# Side-chain replacements in a minibinder against a bacterial short-chain dehydrogenase/reductase

The starting design is a 68-residue, three-helix minibinder modelled against a bacterial short-chain dehydrogenase/reductase (SDR). All structures and effects described here are computed, and none is measured.

Target sequence: MSLHGKTAFVTGAGSGIGQATAMAFAQAGAWVLLVDRDESALAGALAALRQGGGQGATMVCDVRQGDAVRAAVACAVQQRGALDCAVNAAGVEGASKTLLDEDEALFEQVMDINLRGVWHCLRAQIGQMLSQRAGGAIVNIASAAGLVGSRRCAAYSASKHGVLGLTRSAALQYGGQRVRINAVCPAGVSTDMARRIVSSAGQDMAGGGRNYPLGRYSTPQEIASGALWLCSEGAASTTGAVLSMDCGFTAA

Starting design: SDSDSDSEDALDRQIDLLQEIKDELKALEKAGDEEALDSFAPDQRAYYKDKGIDVDFDAIDYVLIQIV

Here is the predicted structure of the unmutated complex.
Amino acid sequence: MSLHGKTAFVTGAGSGIGQATAMAFAQAGAWVLLVDRDESALAGALAALRQGGGQGATMVCDVRQGDAVRAAVACAVQQRGALDCAVNAAGVEGASKTLLDEDEALFEQVMDINLRGVWHCLRAQIGQMLSQRAGGAIVNIASAAGLVGSRRCAAYSASKHGVLGLTRSAALQYGGQRVRINAVCPAGVSTDMARRIVSSAGQDMAGGGRNYPLGRYSTPQEIASGALWLCSEGAASTTGAVLSMDCGFTAA
Amino acid sequence: SDSDSDSEDALDRQIDLLQEIKDELKALEKAGDEEALDSFAPDQRAYYKDKGIDVDFDAIDYVLIQIV
Repeated sequence: MSLHGKTAFVTGAGSGIGQATAMAFAQAGAWVLLVDRDESALAGALAALRQGGGQGATMVCDVRQGDAVRAAVACAVQQRGALDCAVNAAGVEGASKTLLDEDEALFEQVMDINLRGVWHCLRAQIGQMLSQRAGGAIVNIASAAGLVGSRRCAAYSASKHGVLGLTRSAALQYGGQRVRINAVCPAGVSTDMARRIVSSAGQDMAGGGRNYPLGRYSTPQEIASGALWLCSEGAASTTGAVLSMDCGFTAA
Repeated sequence: SDSDSDSEDALDRQIDLLQEIKDELKALEKAGDEEALDSFAPDQRAYYKDKGIDVDFDAIDYVLIQIV
């Protein structure tokens, strides 16, 4: 898949799935604006991207701030002339609490970042893409928790369910103007953080995901490959889609 | 996955412990404290072993679904 001459905008790009996505888009030939609220993580991600021969820049931005998101989109356009692809991977988990034990501040934080943040990004990205004859493609990183419930972190699950609603609604509204909008729903993903958690618990990563049909976690590179495909010419008939990339976790 | 009440209580306790681990690891990554990151997993494993706690992948799987 080639994105040569394309401009990509990736939130949550400082770590995890977002970082892997920025790398994959750069390796496909895209220029990438890496967006994250963590300046140190962005510096590391950009260095890694350039070490691999990719091109891009960083923008420190909290997705809760709509003006900052609009400025970040404008920055990419000012540097590159267009915005072709966007991947909205910024997010946080909530506290591990039952519904009755969640406090309001944590609920608001999760909703503000995971849902309202995606809403801000979609508005800025779609607004730009509507001005472009070629339109564009957007991928929202949701979760298996957006398809099924969670024993803990009801707010997280609610926010990810909401992202699927935004995805479907925006796809219906803007498909006629060549804007495609899709979501990816991962379950367990073997990020560096996941490896540290598994090791700290005294377990071997190879034992992870034993209840998934494929018997393992996804890699962040596998999730990035799905996002890349959804932004590619190969996905031209795909919009409003919800792609489970969860090793089969939600098939039952 | 057994719906036994005692089994569910044990799972919930393990999820809570893993959340604390995740929060500490995120703080160490943000601080850039490579020495603390390198020693964290051995120290935490010693802690669980000393307490007789066996954390299994049912709990780990729940926590990992929420990592972005």

Binder helix 1 runs from target R151 and R152, past the loop carrying E93 and S96, to the target helix bearing M193, I197 and S200. Helix 2 lies against the end of that helix. Helix 3 meets a largely hydrophobic target surface that includes A187, A194, V198, Y217 and F249.

## 1. Q19E+Y62E

In the starting design, Q19 of helix 1 rests against target S96, and Y62 of helix 3 against target R151. Predicted binding is stronger with the pair, and this variant becomes the working design. E19 hydrogen-bonds to target S96 and reaches A95, while E62 only grazes the target. Binder Q66 also gains hydrogen bonds to target G94 and S96. Better polar pairing with this loop may explain the gain, though neither replacement is tested alone.

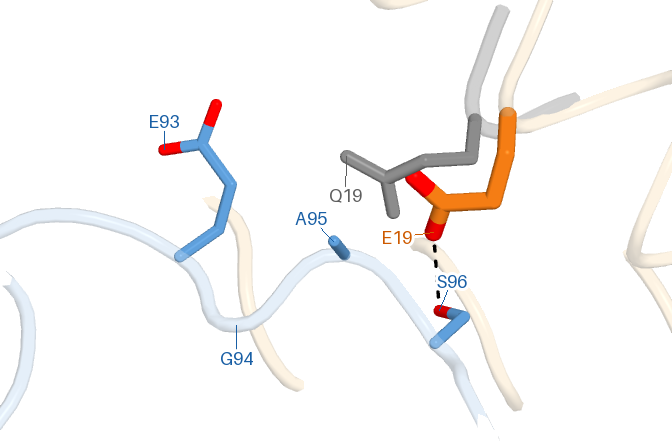
Q19E beside target E93, G94, A95 and S96, with the old side chain gray, the new one orange and target residues blue. Each close-up shows one of several predicted models, with close polar atoms joined by dashes; the description keeps to bonds found in a majority of the models.

## 2. F57L+D61M

In helix 3, F57 lies against target V198, Q203, G207 and G208, and D61 hydrogen-bonds to target Y217. The variant is expected to be a much weaker binder and is dropped. It cannot be placed reliably on the target. Losing the aromatic ring, the carboxylate or both could be responsible.

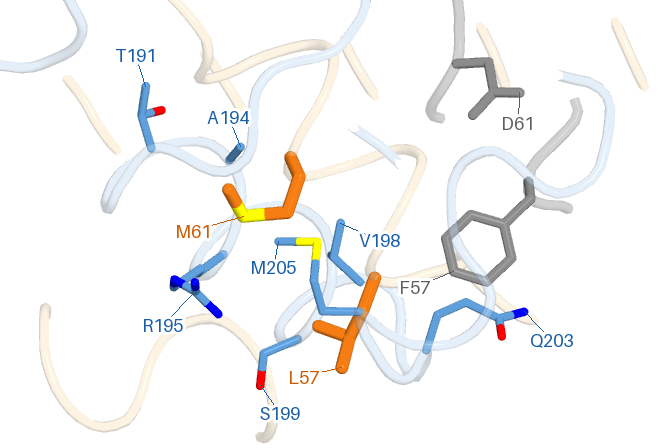
F57L+D61M superposed on the earlier design's pose, near target A194, V198 and Q203.

## 3. D12Q

D12 of helix 1 forms a salt bridge with target R152. Predicted affinity is essentially unchanged with glutamine, so D12 stays. Q12 hardly reaches the arginine, but binder E19 now pairs with it and gives up its hydrogen bond to target S96. One acid appears able to cover for another here.

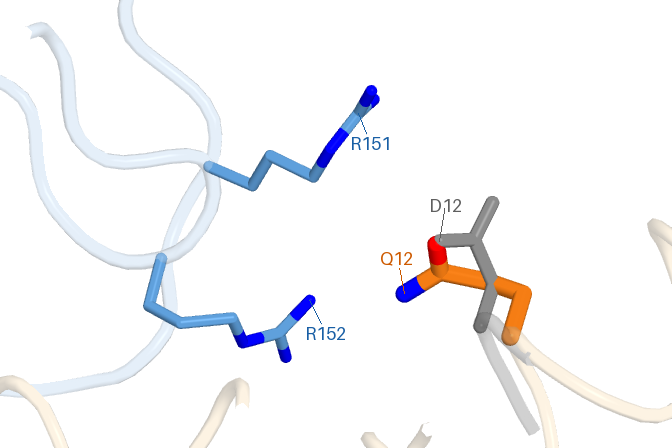
D12Q with target R151 and R152.

## 4. E62A

Binder E62 makes only glancing contact with target S150 and R151. Shortening it to alanine is expected to hurt, and E62 is retained. No dependable bound arrangement emerges, and the sparse contacts do not explain the loss. Longer-range attraction between the glutamate and the target's arginines is one possibility.

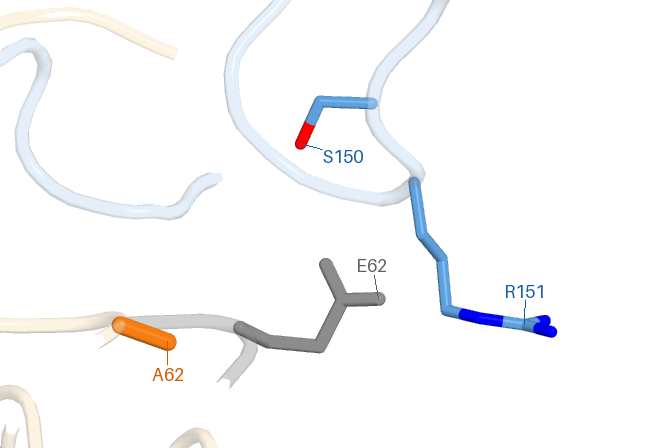
E62A overlaid on the earlier design's pose, beside target S150 and R151.

## 5. D61E+I67D

Binder D61 hydrogen-bonds to target Y217, and I67, at the end of helix 3, touches target M193 and I197. Predicted affinity is far lower, and both replacements are discarded. The variant's position on the target is uncertain. A longer acid may misalign the hydrogen bond, and a charge at 67 would suit its nonpolar neighbours poorly, but the two effects cannot be separated.

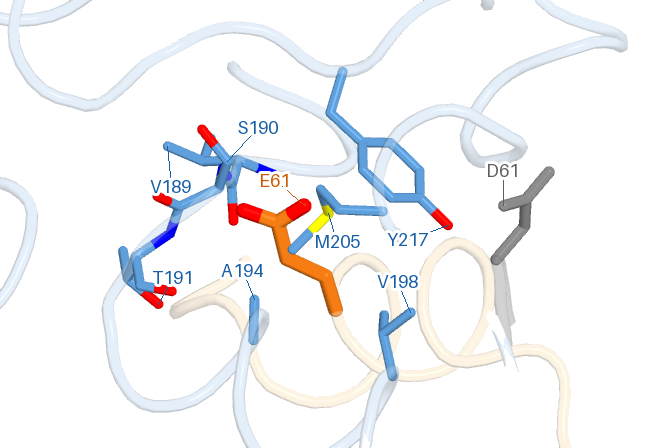
D61E superposed on the earlier design's pose, near target A194, V198 and Y217.

## 6. I15L

I15 of helix 1 leans on target R152. Its isomer leucine is predicted to strengthen binding and enters the working design. L15 keeps the same partner, while binder E62 gains a hydrogen bond to the target R151 backbone, binder E29 meets target M193, and binder D61 settles against target Y217. Hydrogen bonds to target S96 are lost. The different branching may let the helices seat better overall.

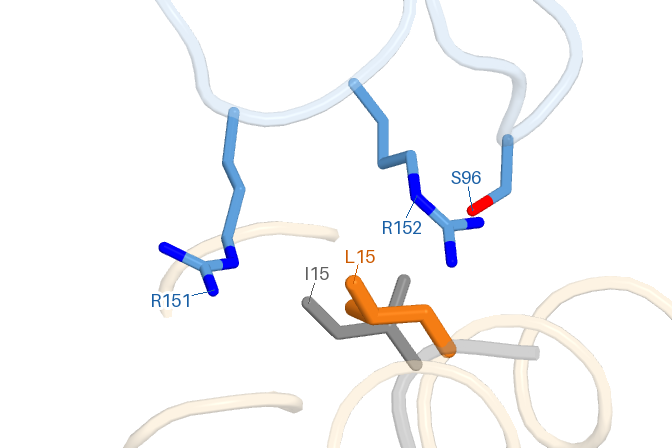
I15L with target S96, R151 and R152.

## 7. D61N

Binder D61 now both rests on target Y217 and hydrogen-bonds to it. Asparagine is predicted to weaken binding sharply and is rejected. The modelled complex is too uncertain to read for contacts. Since the amide is nearly the same size as the acid, this position probably depends on the negative charge or on having two oxygens that accept hydrogen bonds.

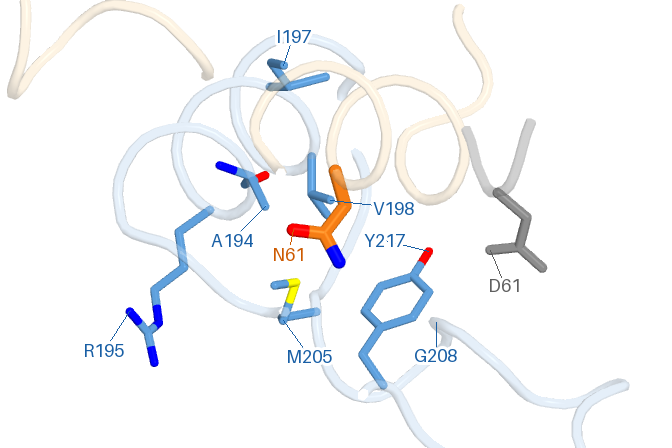
D61N overlaid on the earlier design's pose, near target V198, G208 and Y217.

## 8. D58S+L64H

In helix 3, D58 brushes target N211, while L64 nestles among target A194, I197 and Y217. Predicted binding is much weaker, so the working design stands. No trustworthy placement is found. A polar imidazole plausibly fits the leucine's hydrophobic site badly, although removing the acid at 58 may also contribute.

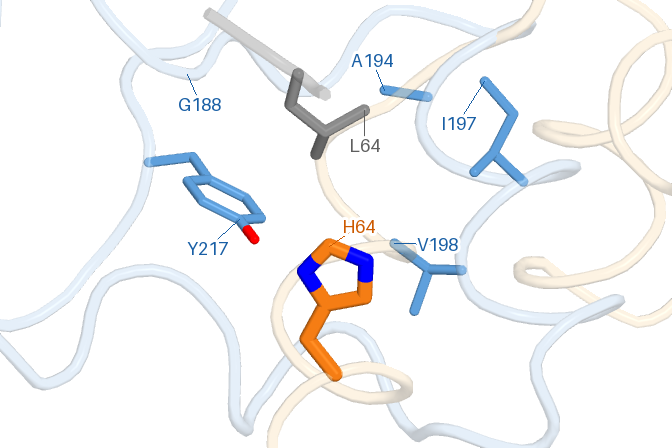
L64H superposed on the earlier design's pose, among target A194, I197 and Y217.

## 9. K26L+I67F

K26 of helix 1 forms a salt bridge with target E93 and touches M193; binder I67 contacts both of these and target I197. Predicted binding stays about level, and the pair is not adopted. L26 still touches E93 without the charge pairing, F67 keeps the isoleucine's partners, and the binder I65 backbone gains a hydrogen bond to target Y156. Both positions may be tolerant, or a gain may offset a loss.

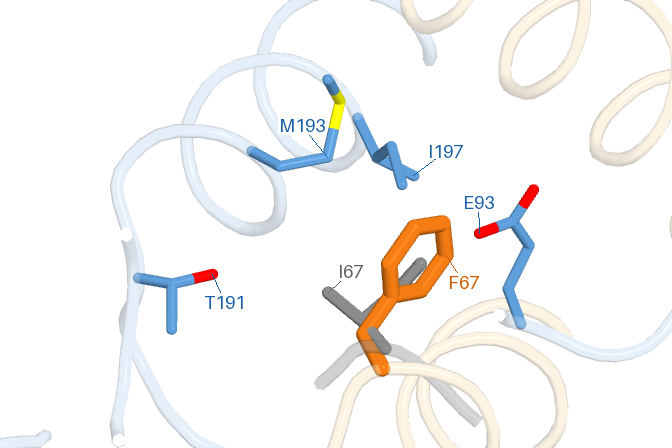
I67F with target E93, T191, M193 and I197.

## 10. I21A

I21 of helix 1 sits against target I197 and S200. The alanine variant is expected to be a weaker binder and is set aside. A21 loses I197 and scarcely reaches S200, and binder R45 loses a hydrogen bond to target S199. A methyl group is probably too small to cover this face of the target helix.

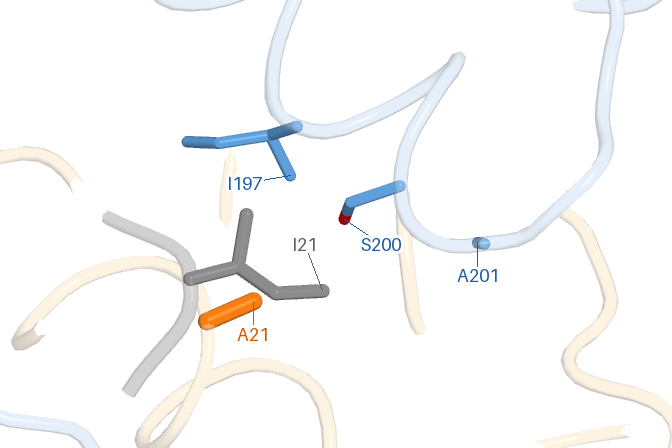
I21A with target I197, S200 and A201.

## 11. V55F

V55, in the loop before helix 3, touches target A201 and hydrogen-bonds through its backbone to target Q203. Phenylalanine is expected to help and is carried forward. F55 keeps both interactions. Elsewhere, hydrogen bonds appear from binder D61 to the target G209 backbone and from the binder D12 backbone to target R152, while others to target S199 and S143 disappear. The larger ring may adjust the binder's seating, but its own contacts offer no clear explanation.

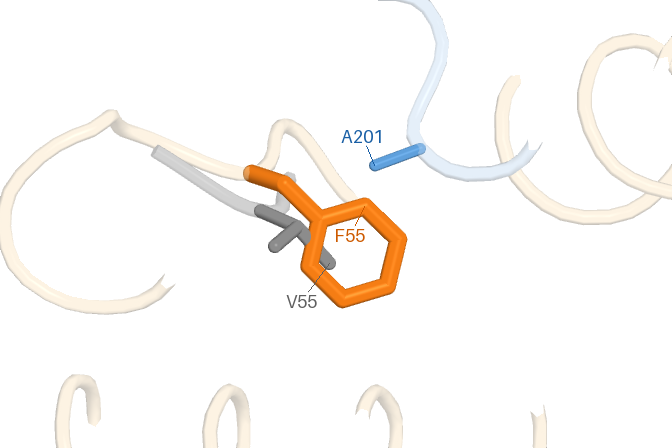
V55F beside target A201.

## 12. I60L+D61V

In helix 3, I60 contacts target Q203, and D61 hydrogen-bonds to target Y217 and the G209 backbone. These replacements are expected to hurt badly, and neither is kept. The binding mode is left unresolved. Valine cannot make the aspartate's side-chain hydrogen bonds, and D61N makes that position the likelier cause, though I60L is not tested alone.

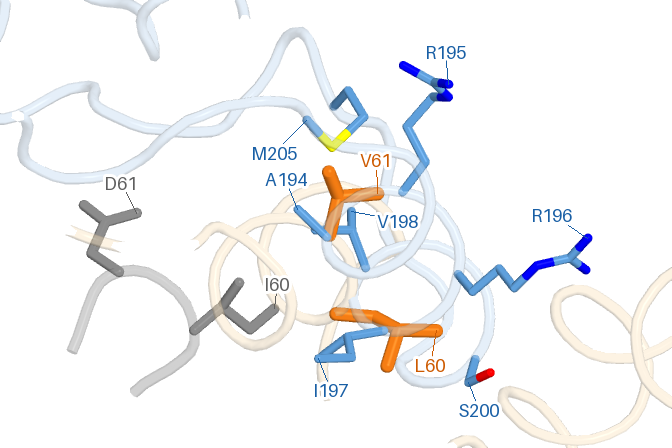
I60L+D61V overlaid on the earlier design's pose, near target A194, I197 and V198.

## 13. F40S+R45T

In helix 2, F40 lightly touches target S200, while R45 hydrogen-bonds to target S199 and lies along S200 and G202. Predicted affinity is lower, and the variant is dropped. S40 has no persistent partner, although T45 hydrogen-bonds to the target backbone at S199 and S200, and binder D38 gains a salt bridge with target R196. The new polar links apparently fail to make up for losing two large side chains.

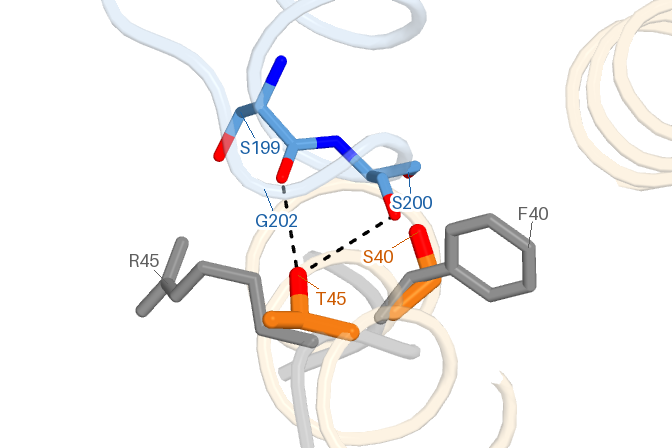
F40S+R45T with target S199, S200 and G202.

## 14. K22M+Q66L

K22 of helix 1 hydrogen-bonds to the target G94 backbone and touches I197; Q66 of helix 3 lies against target C153 and Y156. This variant is expected to be a stronger binder and becomes the working design. M22 retains the I197 contact. L66 keeps the glutamine's partners, adds target G94 and R152, and forms a backbone-to-backbone hydrogen bond with G94. Nonpolar side chains may cost less to bury here, but the credit belongs to the pair.

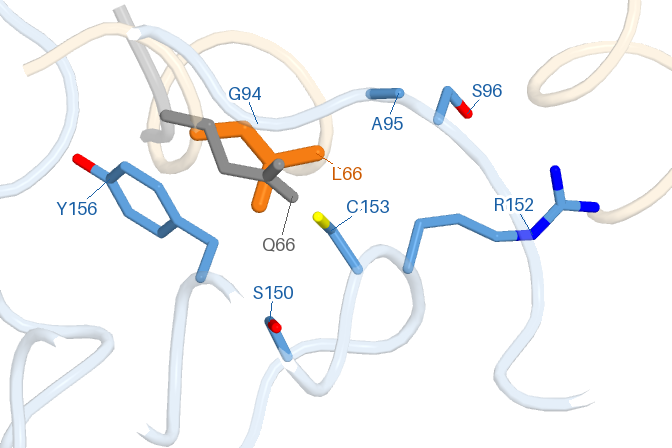
Q66L with target G94, R152, C153 and Y156.

## 15. D12T+L64D

Binder D12 holds target R152 through a salt bridge and a backbone hydrogen bond, and binder L64 fills the space between target A194, I197 and Y217. Predicted binding is far weaker, and both original residues stay. No reliable complex is obtained. Because position 12 tolerates glutamine, burying a charge at 64 is the more plausible cause, though threonine may carry its own cost.

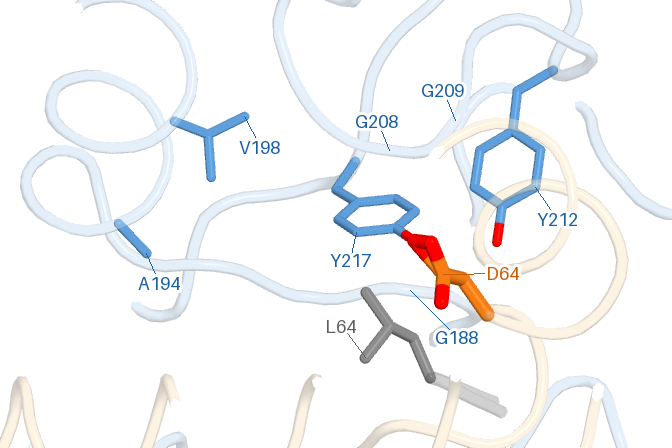
L64D superposed on the earlier design's pose, near target A194, V198 and Y217.

## 16. F40Y

F40 of helix 2 rests on target S200. Adding a hydroxyl leaves predicted affinity about the same, and F40 remains. Y40 makes the same contact with no new hydrogen bond to the target, which suggests that either ring serves.

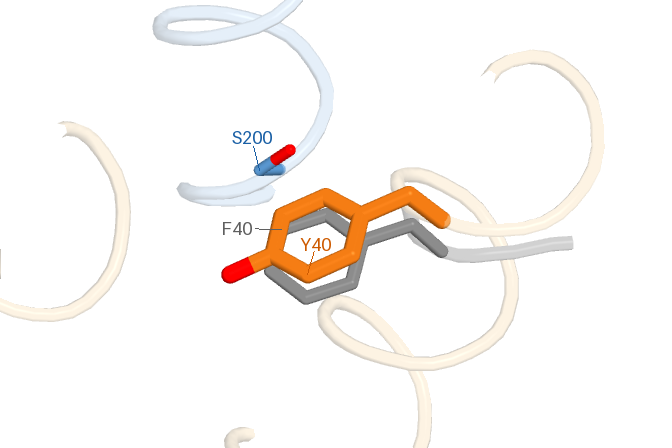
F40Y beside target S200.

## The final design

The best design overall is variant 14, which carries I15L+Q19E+K22M+V55F+Y62E+Q66L. Its predicted binding is much stronger than that of the starting design, and its interface is modelled with confidence.

Final sequence: SDSDSDSEDALDRQLDLLEEIMDELKALEKAGDEEALDSFAPDQRAYYKDKGIDFDFDAIDEVLILIV

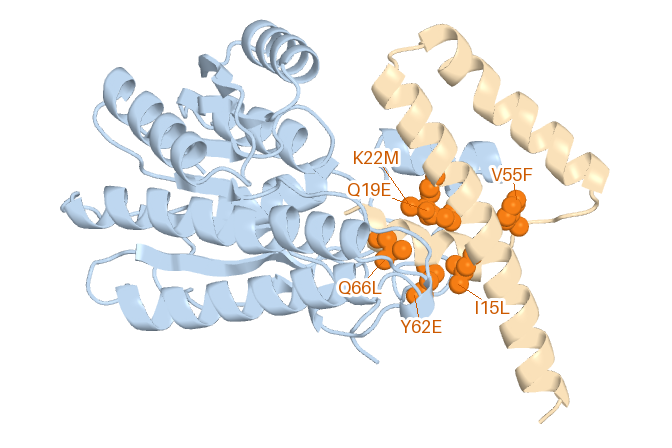
The whole final complex, with the target pale blue, the binder pale orange and side chains that differ from the start as orange spheres.

## What the target wants from a binder

The predictions favor an interface built on helix 3. Binder position 61 is best left as aspartate, accepting hydrogen bonds from target Y217 and the G209 backbone. Every variant that alters it fares much worse, including asparagine alone. Around it, binder F57 and L64 provide hydrophobic cover for target A194, I197 and V198, although the evidence for both comes from paired replacements.

Near target R151 and R152, the favored pattern is leucine at binder position 15 with acids nearby, of which E62 seems less dispensable than D12. Nonpolar bulk is preferred at binder I21 and F55, and jointly at M22 and L66. On helix 2, either phenylalanine or tyrosine at 40 serves alongside R45.

The predictions argue against replacing binder D61 and against trimming I21 or E62 to alanine. With less certainty about which replacement is responsible, they also disfavor polar or charged residues at 64, an acid at 67, and small polar residues at 40 and 45 together.